Changing an antibody Fv against CowN

The starting design is an antibody Fv that sits against a largely helical face of CowN, the N(2)-fixation sustaining protein of Azorhizobium caulinodans. Every structure and binding outcome described here is computed rather than measured.

CowN sequence: MRASPTPWLSRAEPYCQRESPMNLLTTTPAGDRYVTFNGIDFEGNMARVLAHLRRYIDDPRTGNAFWDRFKARLAAAESGGNAFQDKLLLLHSHVYYMGDLFEDQEDEAALADLRKLEEECF

Starting design: VH: EVQLVQSGAEVKKPGSSVKVSCKASGGTSIDLYASWVRQAPGQGLEWMGGIFLVFDLPNYAQKFQGRVTITADESTSTAYMELSSLRSEDTAVYYCARIFGGREPQISWGQGTLVTVSS VL: NFMLTQPHSVSESPGKTVTISCTRSSGNARGRSVYWYQQRPGSAPTTVIYRSTNRQSGVPDRFSGSIDSSSNSASLTISGLKTEDEADYYCQSYDRSQGIQVFGGGTKLTVL

Backbone model:
């Protein structure tokens, strides 16, 4: 299991064409502005998508080695000092894979929450 | 839009190996997956394998397991495919197909690399 | 493991509509991402449809993808057919348990 972050997490900067969640996090010492840019609930959007994802990747019938590596990265992000930023970067880099999984499972609610996360937070 | 450029055509003898490269340029999107697909003369597309860039995790079609190695070099945005123990039936055009992330994924194809295996 | 079956060829006149099918030999095609590629003679493939129904940027809106779970198939539909649409078309899907890709045999579209 890998313990350290990979370079690709640090290169996931193209969130949006205006002020991104990452820019808001890096420009203020308070840190809590990451939650409320234009009223967007970043943590709520991430939590809903993660809840959908966990139902599948924690189930041996739909989990696999790829998602086991994802879970290790998620645990590392959640235990670190920059959990919000690291989780947002991790989810940003996995939108495609989550989309394929949710589509394969025909989970319309998960796909809707994933699209909302993508549109509002990335 | 990301552009993919592959290495040039090769002529190989049976029993040898070939390594084909696929370099990406012209984008800021996340590099998600690099896939290798070949097409023998007059035939359809055949998937050989690929690599998940996020984890450097290759996966291979069973037919090519043990003969194919797929790697990537993130510093040069280049994916590689090496096929060993070449035989005449490996004569084909070898394509890379790569997936880049953003609000919508982009799936781009390289121009193809002709590999001819003959004595 | 599964196979994707496409008709070997289809033909239709300019201005008409053609549908190319992609049938999965086992499993449920519903909820499985299907991708469509166009390959003009002498050229590399290009991506038309990703994740079953989404057009890749730059693809004309006369191309559309769909899923029919009752027949375990996906379809590529081309309306307002043009002579430049004459090409080979491949479907592709993903085996989620093994992380492998499977291609259909391809369909030659002739525009008469």
């Amino acid at each position: 299991m890998r313990a350290s972050p990979t370079p690709w997490l640090s290169r996931a900067e193209p969130y949006c064409q205006r002020e991104s969640p990452m820019n808001l996090l890096t420009t203020t010492p308070a840190g809590d502005r990451y939650v409320t840019f234009n009223g967007i609930d970043f943590e709520g959007n991430m939590a809903r998508v993660l809840a959908h994802l966990r139902r599948y990747i924690d189930d041996p019938r739909t989990g696999n080695a790829f998602w086991d590596r994802f879970k290790a990265r998620l645990a590392a992000a959640e235990s670190g000092g920059n959990a919000f930023q690291d989780k947002l970067l991790l989810l940003h880099s996995h939108v495609y894979y989550m989309g394929d999984l949710f589509e394969d499972q025909e989970d319309e609610a998960a796909l809707a929450d994933l699209r909302k996360l993508e549109e509002e937070c990335f | 839009e990301v552009q993919l450029v592959q290495s040039g055509a090769e002529v190989k003898k049976p029993g040898s190996s070939v390594k084909v490269s696929c370099k990406a340029s012209g984008g800021t999107s996340i590099d998600l997956y690099a896939s290798w697909v070949r097409q023998a003369p007059g035939q359809g597309l055949e998937w050989m394998g690929g690599i998940f860039l996020v984890f450097d995790l290759p996966n291979y079609a069973q037919k090519f397991q043990g003969r194919v190695t797929i790697t990537a070099d993130e510093s040069t945005s280049t994916a590689y495919m090496e096929l060993s123990s070449l035989r005449s039936e490996d004569t084909a055009v070898y394509y890379c197909a790569r997936i880049f992330g953003g609000r919508e994924p982009q799936i781009s194809w390289g121009q193809g690399t002709l590999v001819t295996v003959s004595s | 493991n599964f196979m994707l079956t496409q008709p070997h060829s289809v033909s239709e006149s300019p201005g008409k509509t053609v549908t190319i099918s992609c049938t999965r030999s086992s499993g449920n095609a519903r909820g499985r991402s299907v991708y469509w590629y166009q390959q003009r003679p002498g050229s590399a493939p290009t991506t038309v449809i990703y994740r079953s129904t989404n057009r890749q940027s730059g693809v004309p809106d006369r191309f559309s993808g769909s899923i029919d779970s009752s027949s375990n198939s996906a379809s590529l539909t081309i309306s307002g057919l043009k002579t430049e649409d004459e090409a080979d078309y491949y479907c592709q899907s993903y085996d989620r348990s093994q992380g492998i890709q499977v291609f259909g045999g391809g369909t030659k579209l002739t525009v008469l």

Numbering runs sequentially along each chain, following no antibody scheme. Binder residues are marked VH or VL, and unmarked residues belong to CowN.

VH makes mostly hydrophobic contacts: CDR-H2 lies against Phe66 and Tyr97, while CDR-H1 and CDR-H3 meet Tyr96. VL faces an acidic stretch, forming salt bridges with Asp104 and Glu106. Each mutant is made from the working design, the best so far, and compared with it.

The first mutant is VH Val54Ile + VL Ser33Glu. The valine rests on Phe66 and Tyr97, and the serine grazes Asp100 and Glu103. The mutant ranks worse and is dropped. The model cannot place it reliably. Acidic neighbours may repel the glutamate, but the two changes are not separated here.

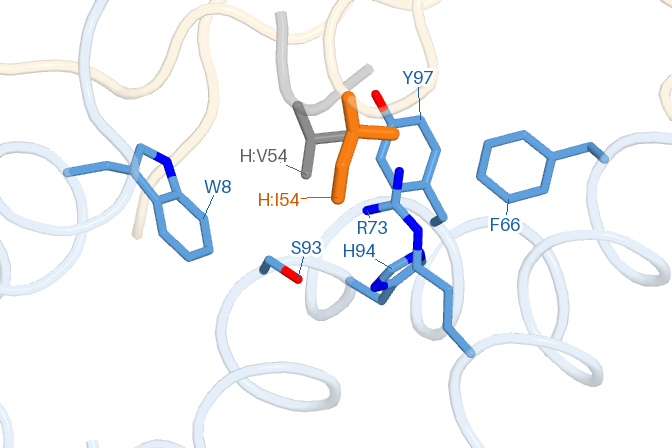
VH Val54Ile near Phe66 and Tyr97, with the old side chain gray, the new one orange and CowN residues blue. In every panel, a dashed line is a polar contact in that particular model; some don't hold up in repeat predictions, and the text doesn't count them.

VH Arg103Glu reverses the charge of a CDR-H3 residue with no lasting contact with CowN. It is a poorer predicted binder and is discarded. No dependable pose emerges, and the contacts do not explain why.

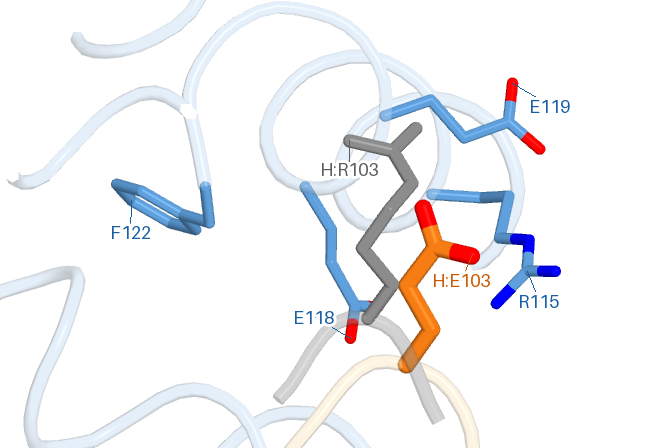
VH Arg103Glu with Arg115, Glu118, Glu119 and Phe122.

Next comes VH Phe55Tyr + VL Ser97Lys. The CDR-H2 phenylalanine lies among Phe66, Arg69, Phe70 and Arg73, while the CDR-L3 serine holds nothing consistently. This mutant ranks far better and becomes the working design. Tyrosine keeps the packing and adds hydrogen bonds to Arg69, His94 and the Phe70 backbone; lysine bonds to the backbones of Pro60 and Gly63. Either set of polar anchors, or both, could account for the gain.

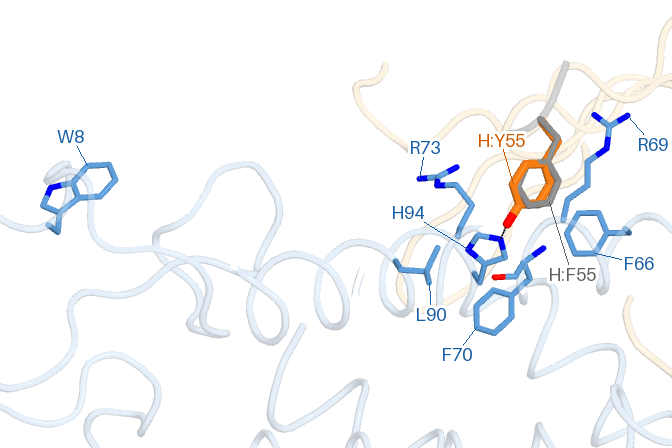
VH Phe55Tyr among Phe66, Arg69, Phe70, Arg73 and His94.

VH Pro105Ile + VL Arg96Asn replaces a proline touching Tyr96 and a CDR-L3 arginine that lies on Leu101 and forms salt bridges with Asp100 and Asp104. Less likely to bind, by the model, it is set aside. The pose shifts, with isoleucine still on Tyr96 and asparagine bonding to Asn64. The lost salt bridges are a plausible cost.

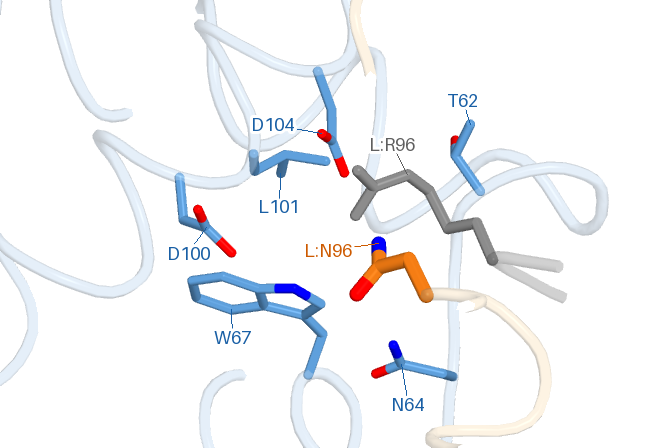
VL Arg96Asn near Asn64, Asp100, Leu101 and Asp104.

VH Tyr55Phe + VH Asp56Gly + VL Lys97Ser reverts the residues bonding to His94, Pro60 and Gly63, and removes an aspartate with no regular partner. It ranks far worse, so the working design stands. The model finds no convincing placement, perhaps because those anchors are gone, although glycine could also loosen CDR-H2.

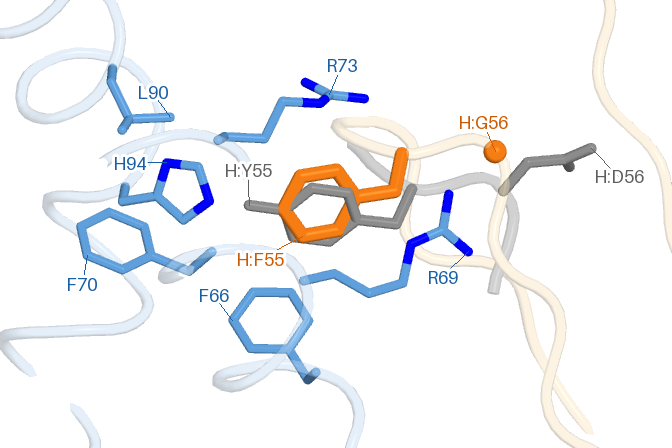
VH Tyr55Phe + VH Asp56Gly near Phe66, Arg69 and His94.

VH Val54Ile now appears alone, at the position touching Phe66 and Tyr97. It is a slightly better predicted binder and is kept. Isoleucine retains both contacts, and its backbone bonds to Arg73. The extra carbon may seat the loop a little more snugly.

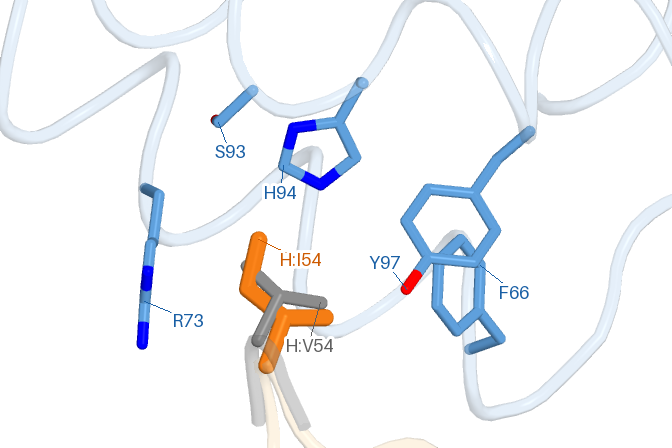
VH Val54Ile beside Phe66, Arg73 and Tyr97.

VL Arg96Tyr changes only the arginine paired with Asp100 and Asp104. It probably ranks worse and is not adopted. Tyrosine contacts Asn64, Trp67 and Leu101, but a neutral ring seems not to make up for two salt bridges.

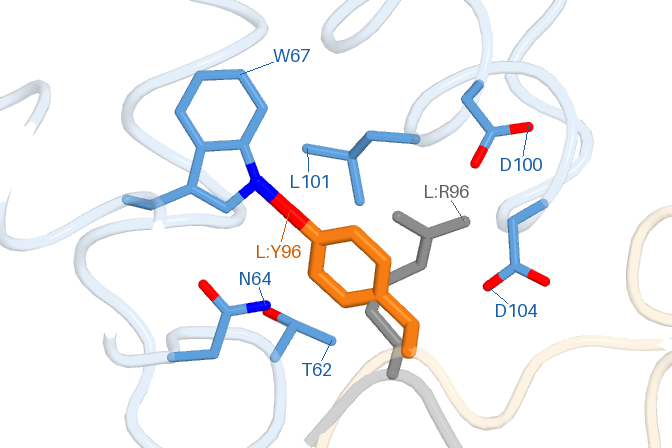
VL Arg96Tyr near Asn64, Trp67, Asp100 and Asp104.

In VH Leu53His + VH Ile99Leu + VL Arg32Gly, the original leucine has no stable contact, the isoleucine touches Tyr96, and the arginine bonds to Asp104 and pairs with Glu106. The ranking is about level, and the changes are not kept. Histidine finds no partner, the new leucine covers Tyr96, and glycine only brushes Asp104. The Glu106 bridge may be dispensable, or offset by new bonds to Arg11.

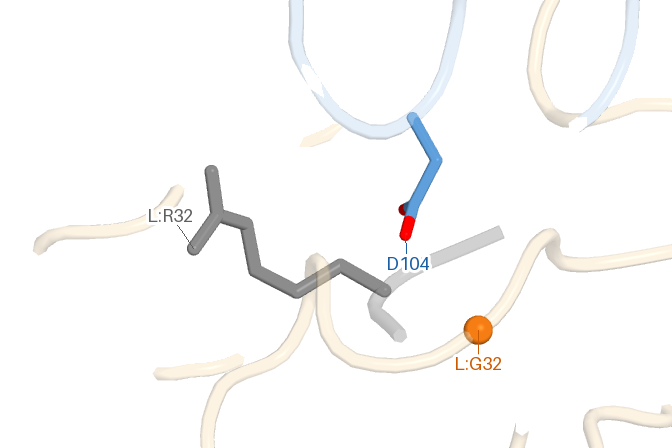
VL Arg32Gly beside Asp104, with the old binder laid onto the new pose.

VH Ile99Leu + VL Arg30Gly alters the same Tyr96 contact and a CDR-L1 arginine bonded to Gln105. Predicted binding hardly moves, and the working design stays. In a shifted pose, leucine touches Arg2 and Ala3 as well as Tyr96, while glycine skims Glu106. The Gln105 contact appears to matter little.

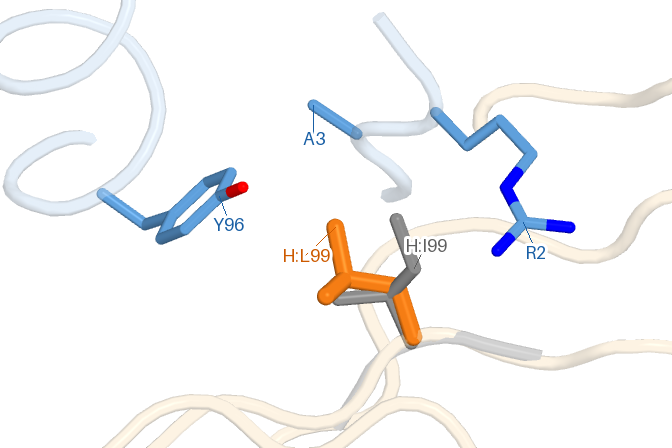
VH Ile99Leu near Arg2, Ala3 and Tyr96, with the old binder overlaid on the new pose.

VH Tyr55Glu + VL Arg51Phe + VL Tyr94Lys replaces the ring beside His94, an arginine paired with Glu103, and a tyrosine bonded to Asp100. The result is a poorer predicted binder, which is dropped. Glutamate pairs with Arg73 and lysine with Asp100, but phenylalanine cannot keep the Glu103 salt bridge. That loss, or reduced packing at VH position 55, may outweigh the new charge pairs.

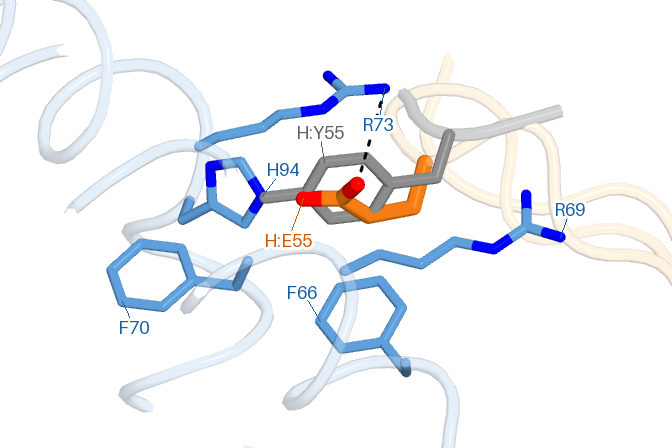
VH Tyr55Glu near Arg69, Arg73 and His94, with the old binder overlaid on the new pose.

VL Arg30Tyr revisits the arginine on Gln105. By the model it is about as likely to bind, and it is not retained. Tyrosine turns to Arg61 and Thr62, suggesting that this position can trade partners at little cost.

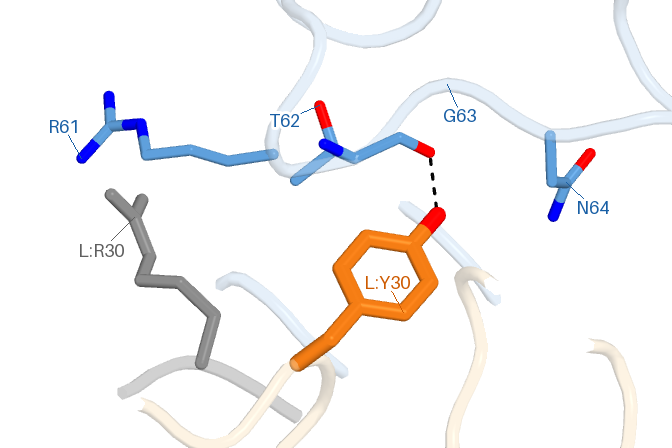
VL Arg30Tyr near Arg61 and Thr62, with the old binder overlaid on the new pose.

VH Tyr55Phe + VL Tyr94Lys replaces tyrosines bonded to His94 and Asp100, respectively. This pair ranks far worse and is discarded. Lysine forms a salt bridge with Asp100, while phenylalanine keeps most of the packing but loses the bonds to His94 and the Phe70 backbone. Both mutants restoring this phenylalanine fall steeply, which implicates the missing hydroxyl, though neither isolates it.

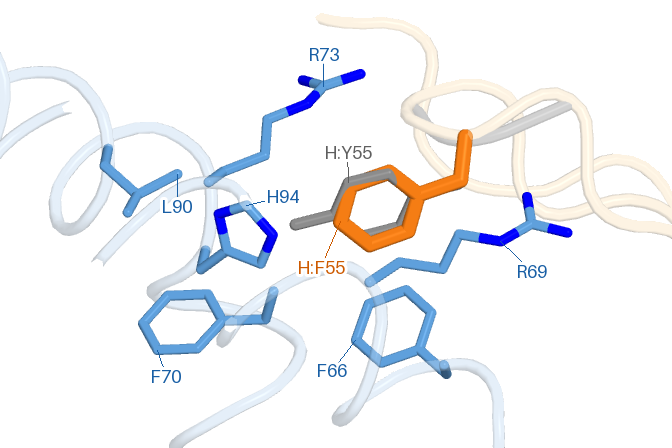
VH Tyr55Phe among Phe66, Phe70, Arg73 and His94.

VH Arg103Glu + VL Gly99Leu changes two CDR3 residues, neither in steady touch with CowN. It ranks slightly better, and both changes are carried forward. Glutamate remains unengaged, while leucine settles against Asn64. That added packing is the likelier source of the gain, since the glutamate alone ranks worse in the starting design.

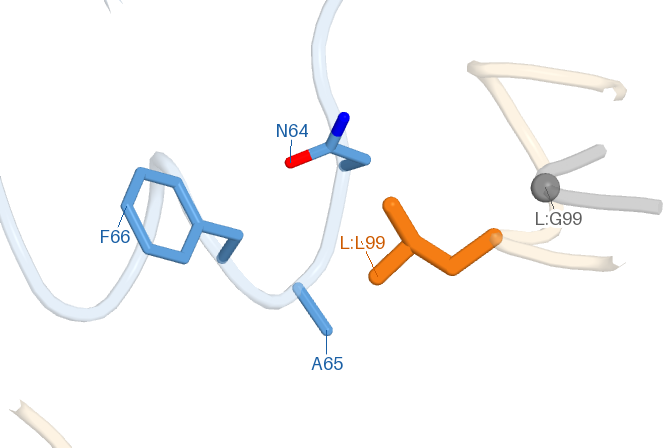
VL Gly99Leu beside Asn64, Ala65 and Phe66.

VH Leu53His, now by itself, replaces a leucine that just grazes Arg2. The prediction is essentially unchanged, so leucine stays. Histidine makes no persistent contact, suggesting that this side chain contributes little to the interface.

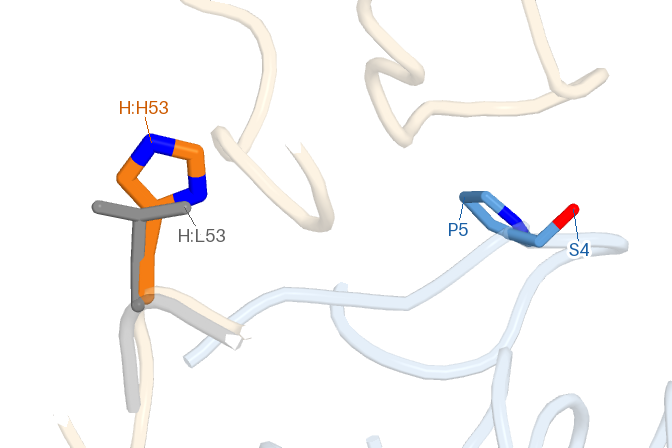
VH Leu53His with Ser4 and Pro5.

VH Ile99Met + VL Leu99Asn swaps the residues resting on Tyr96 and Asn64. It is a comparable predicted binder and is not taken up. The pose shifts, and both new side chains make only glancing contacts. New interactions elsewhere, including a backbone bond from VH Gly102 to Tyr96, may compensate.

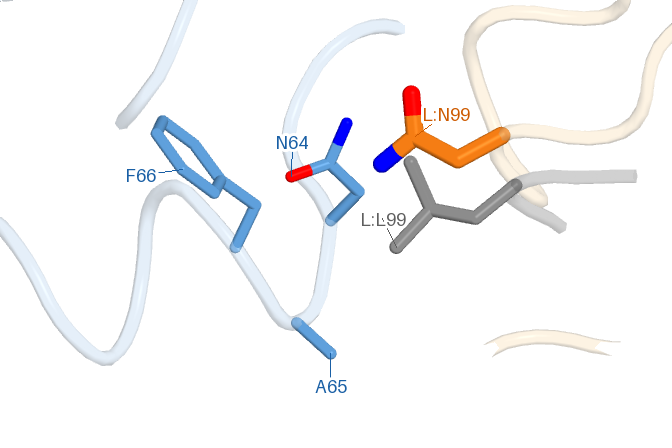
VL Leu99Asn beside Asn64, Ala65 and Phe66.

VH Tyr55Trp enlarges the ring that bonds to His94 and the Phe70 backbone. The model finds it less likely to bind, and tyrosine remains. Tryptophan reaches Leu90 and still bonds to His94, but the Phe70 backbone bond disappears and the pose shifts. Tyrosine's size and hydroxyl placement seem to matter more than extra surface.

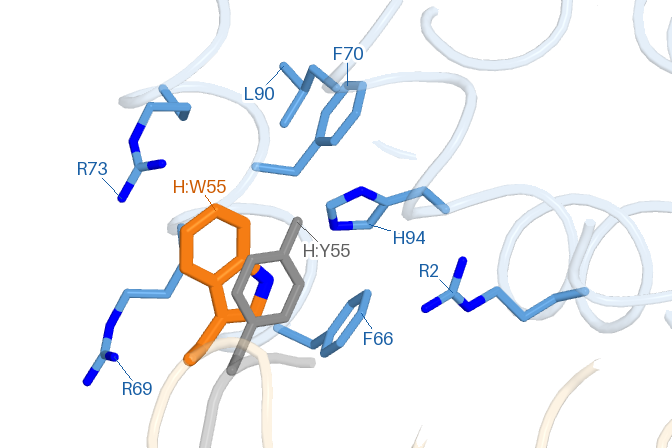
VH Tyr55Trp among Phe66, Phe70, Leu90 and His94.

VL Arg30Gly + VL Arg32Gly + VL Asn54Arg removes one arginine touching Thr62 and Gln105, another whose backbone bonds to Asp104, and a CDR-L2 asparagine bonded to Glu103. Ranking slightly better, it becomes the working design. The pose shifts, VL Gly30 skims Glu106, and VL Gly32 keeps the Asp104 bond, which needs no side chain. VL Arg54 forms a salt bridge with Glu103, so positive charge may now be better placed, though no single change can be credited.

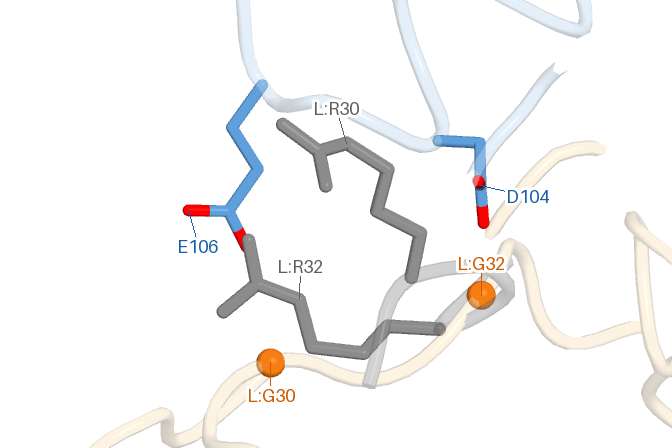
VL Arg30Gly + VL Arg32Gly near Asp104 and Glu106, with the old binder overlaid on the new pose.

VH Asp31Tyr + VL Arg54His replaces a CDR-H1 aspartate lacking a steady partner and the arginine paired with Glu103. It is probably a poorer predicted binder and is left behind. The pose shifts; tyrosine stays unengaged, and histidine hydrogen-bonds to Glu103 and the Pro5 backbone. Being mostly neutral, histidine may be an inadequate substitute in that charge pair.

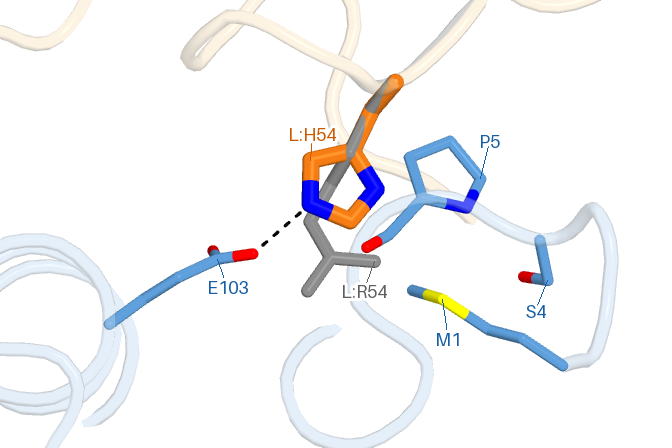
VL Arg54His near Pro5 and Glu103, with the old binder overlaid on the new pose.

The best design overall carries VH Val54Ile + VH Phe55Tyr + VH Arg103Glu + VL Arg30Gly + VL Arg32Gly + VL Asn54Arg + VL Ser97Lys + VL Gly99Leu. It ranks far better than the start, and its interface is predicted with confidence.

Final design: VH: EVQLVQSGAEVKKPGSSVKVSCKASGGTSIDLYASWVRQAPGQGLEWMGGIFLIYDLPNYAQKFQGRVTITADESTSTAYMELSSLRSEDTAVYYCARIFGGEEPQISWGQGTLVTVSS VL: NFMLTQPHSVSESPGKTVTISCTRSSGNAGGGSVYWYQQRPGSAPTTVIYRSTRRQSGVPDRFSGSIDSSSNSASLTISGLKTEDEADYYCQSYDRKQLIQVFGGGTKLTVL

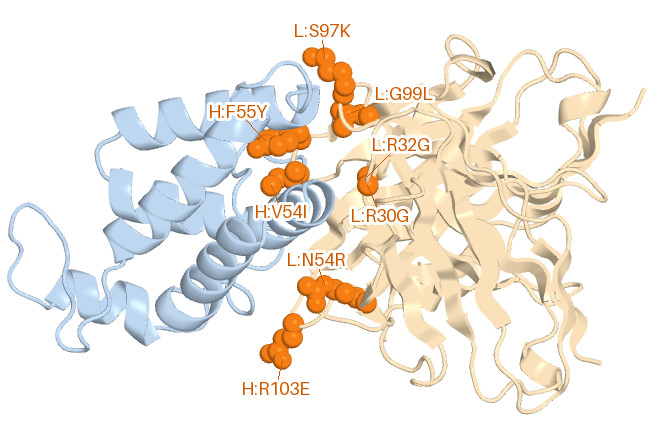
The final complex, with CowN pale blue, the binder pale orange and side chains that differ from the start as orange spheres.

The predictions favor a binder that covers CowN's aromatic patch of Phe66, Tyr96 and Tyr97 with hydrophobic side chains, here VH Leu32, VH Phe52, VH Ile54, VH Leu57, VH Ile99 and VH Pro105. The largest gain comes with a pair of polar anchors: VH Tyr55, reaching His94 and the Phe70 backbone, and VL Lys97, reaching the backbones of Pro60 and Gly63.

Opposite Asp100, Glu103 and Asp104, they favor arginines at VL positions 51, 54 and 96, supported by hydrogen bonds from VL Tyr35 and VL Tyr94. VH position 53 and VL positions 30 and 32 appear tolerant. The predictions argue against replacing VH Tyr55, even with another aromatic residue, and more tentatively against neutral residues at VL positions 54 and 96 or an added acid facing the acidic stretch.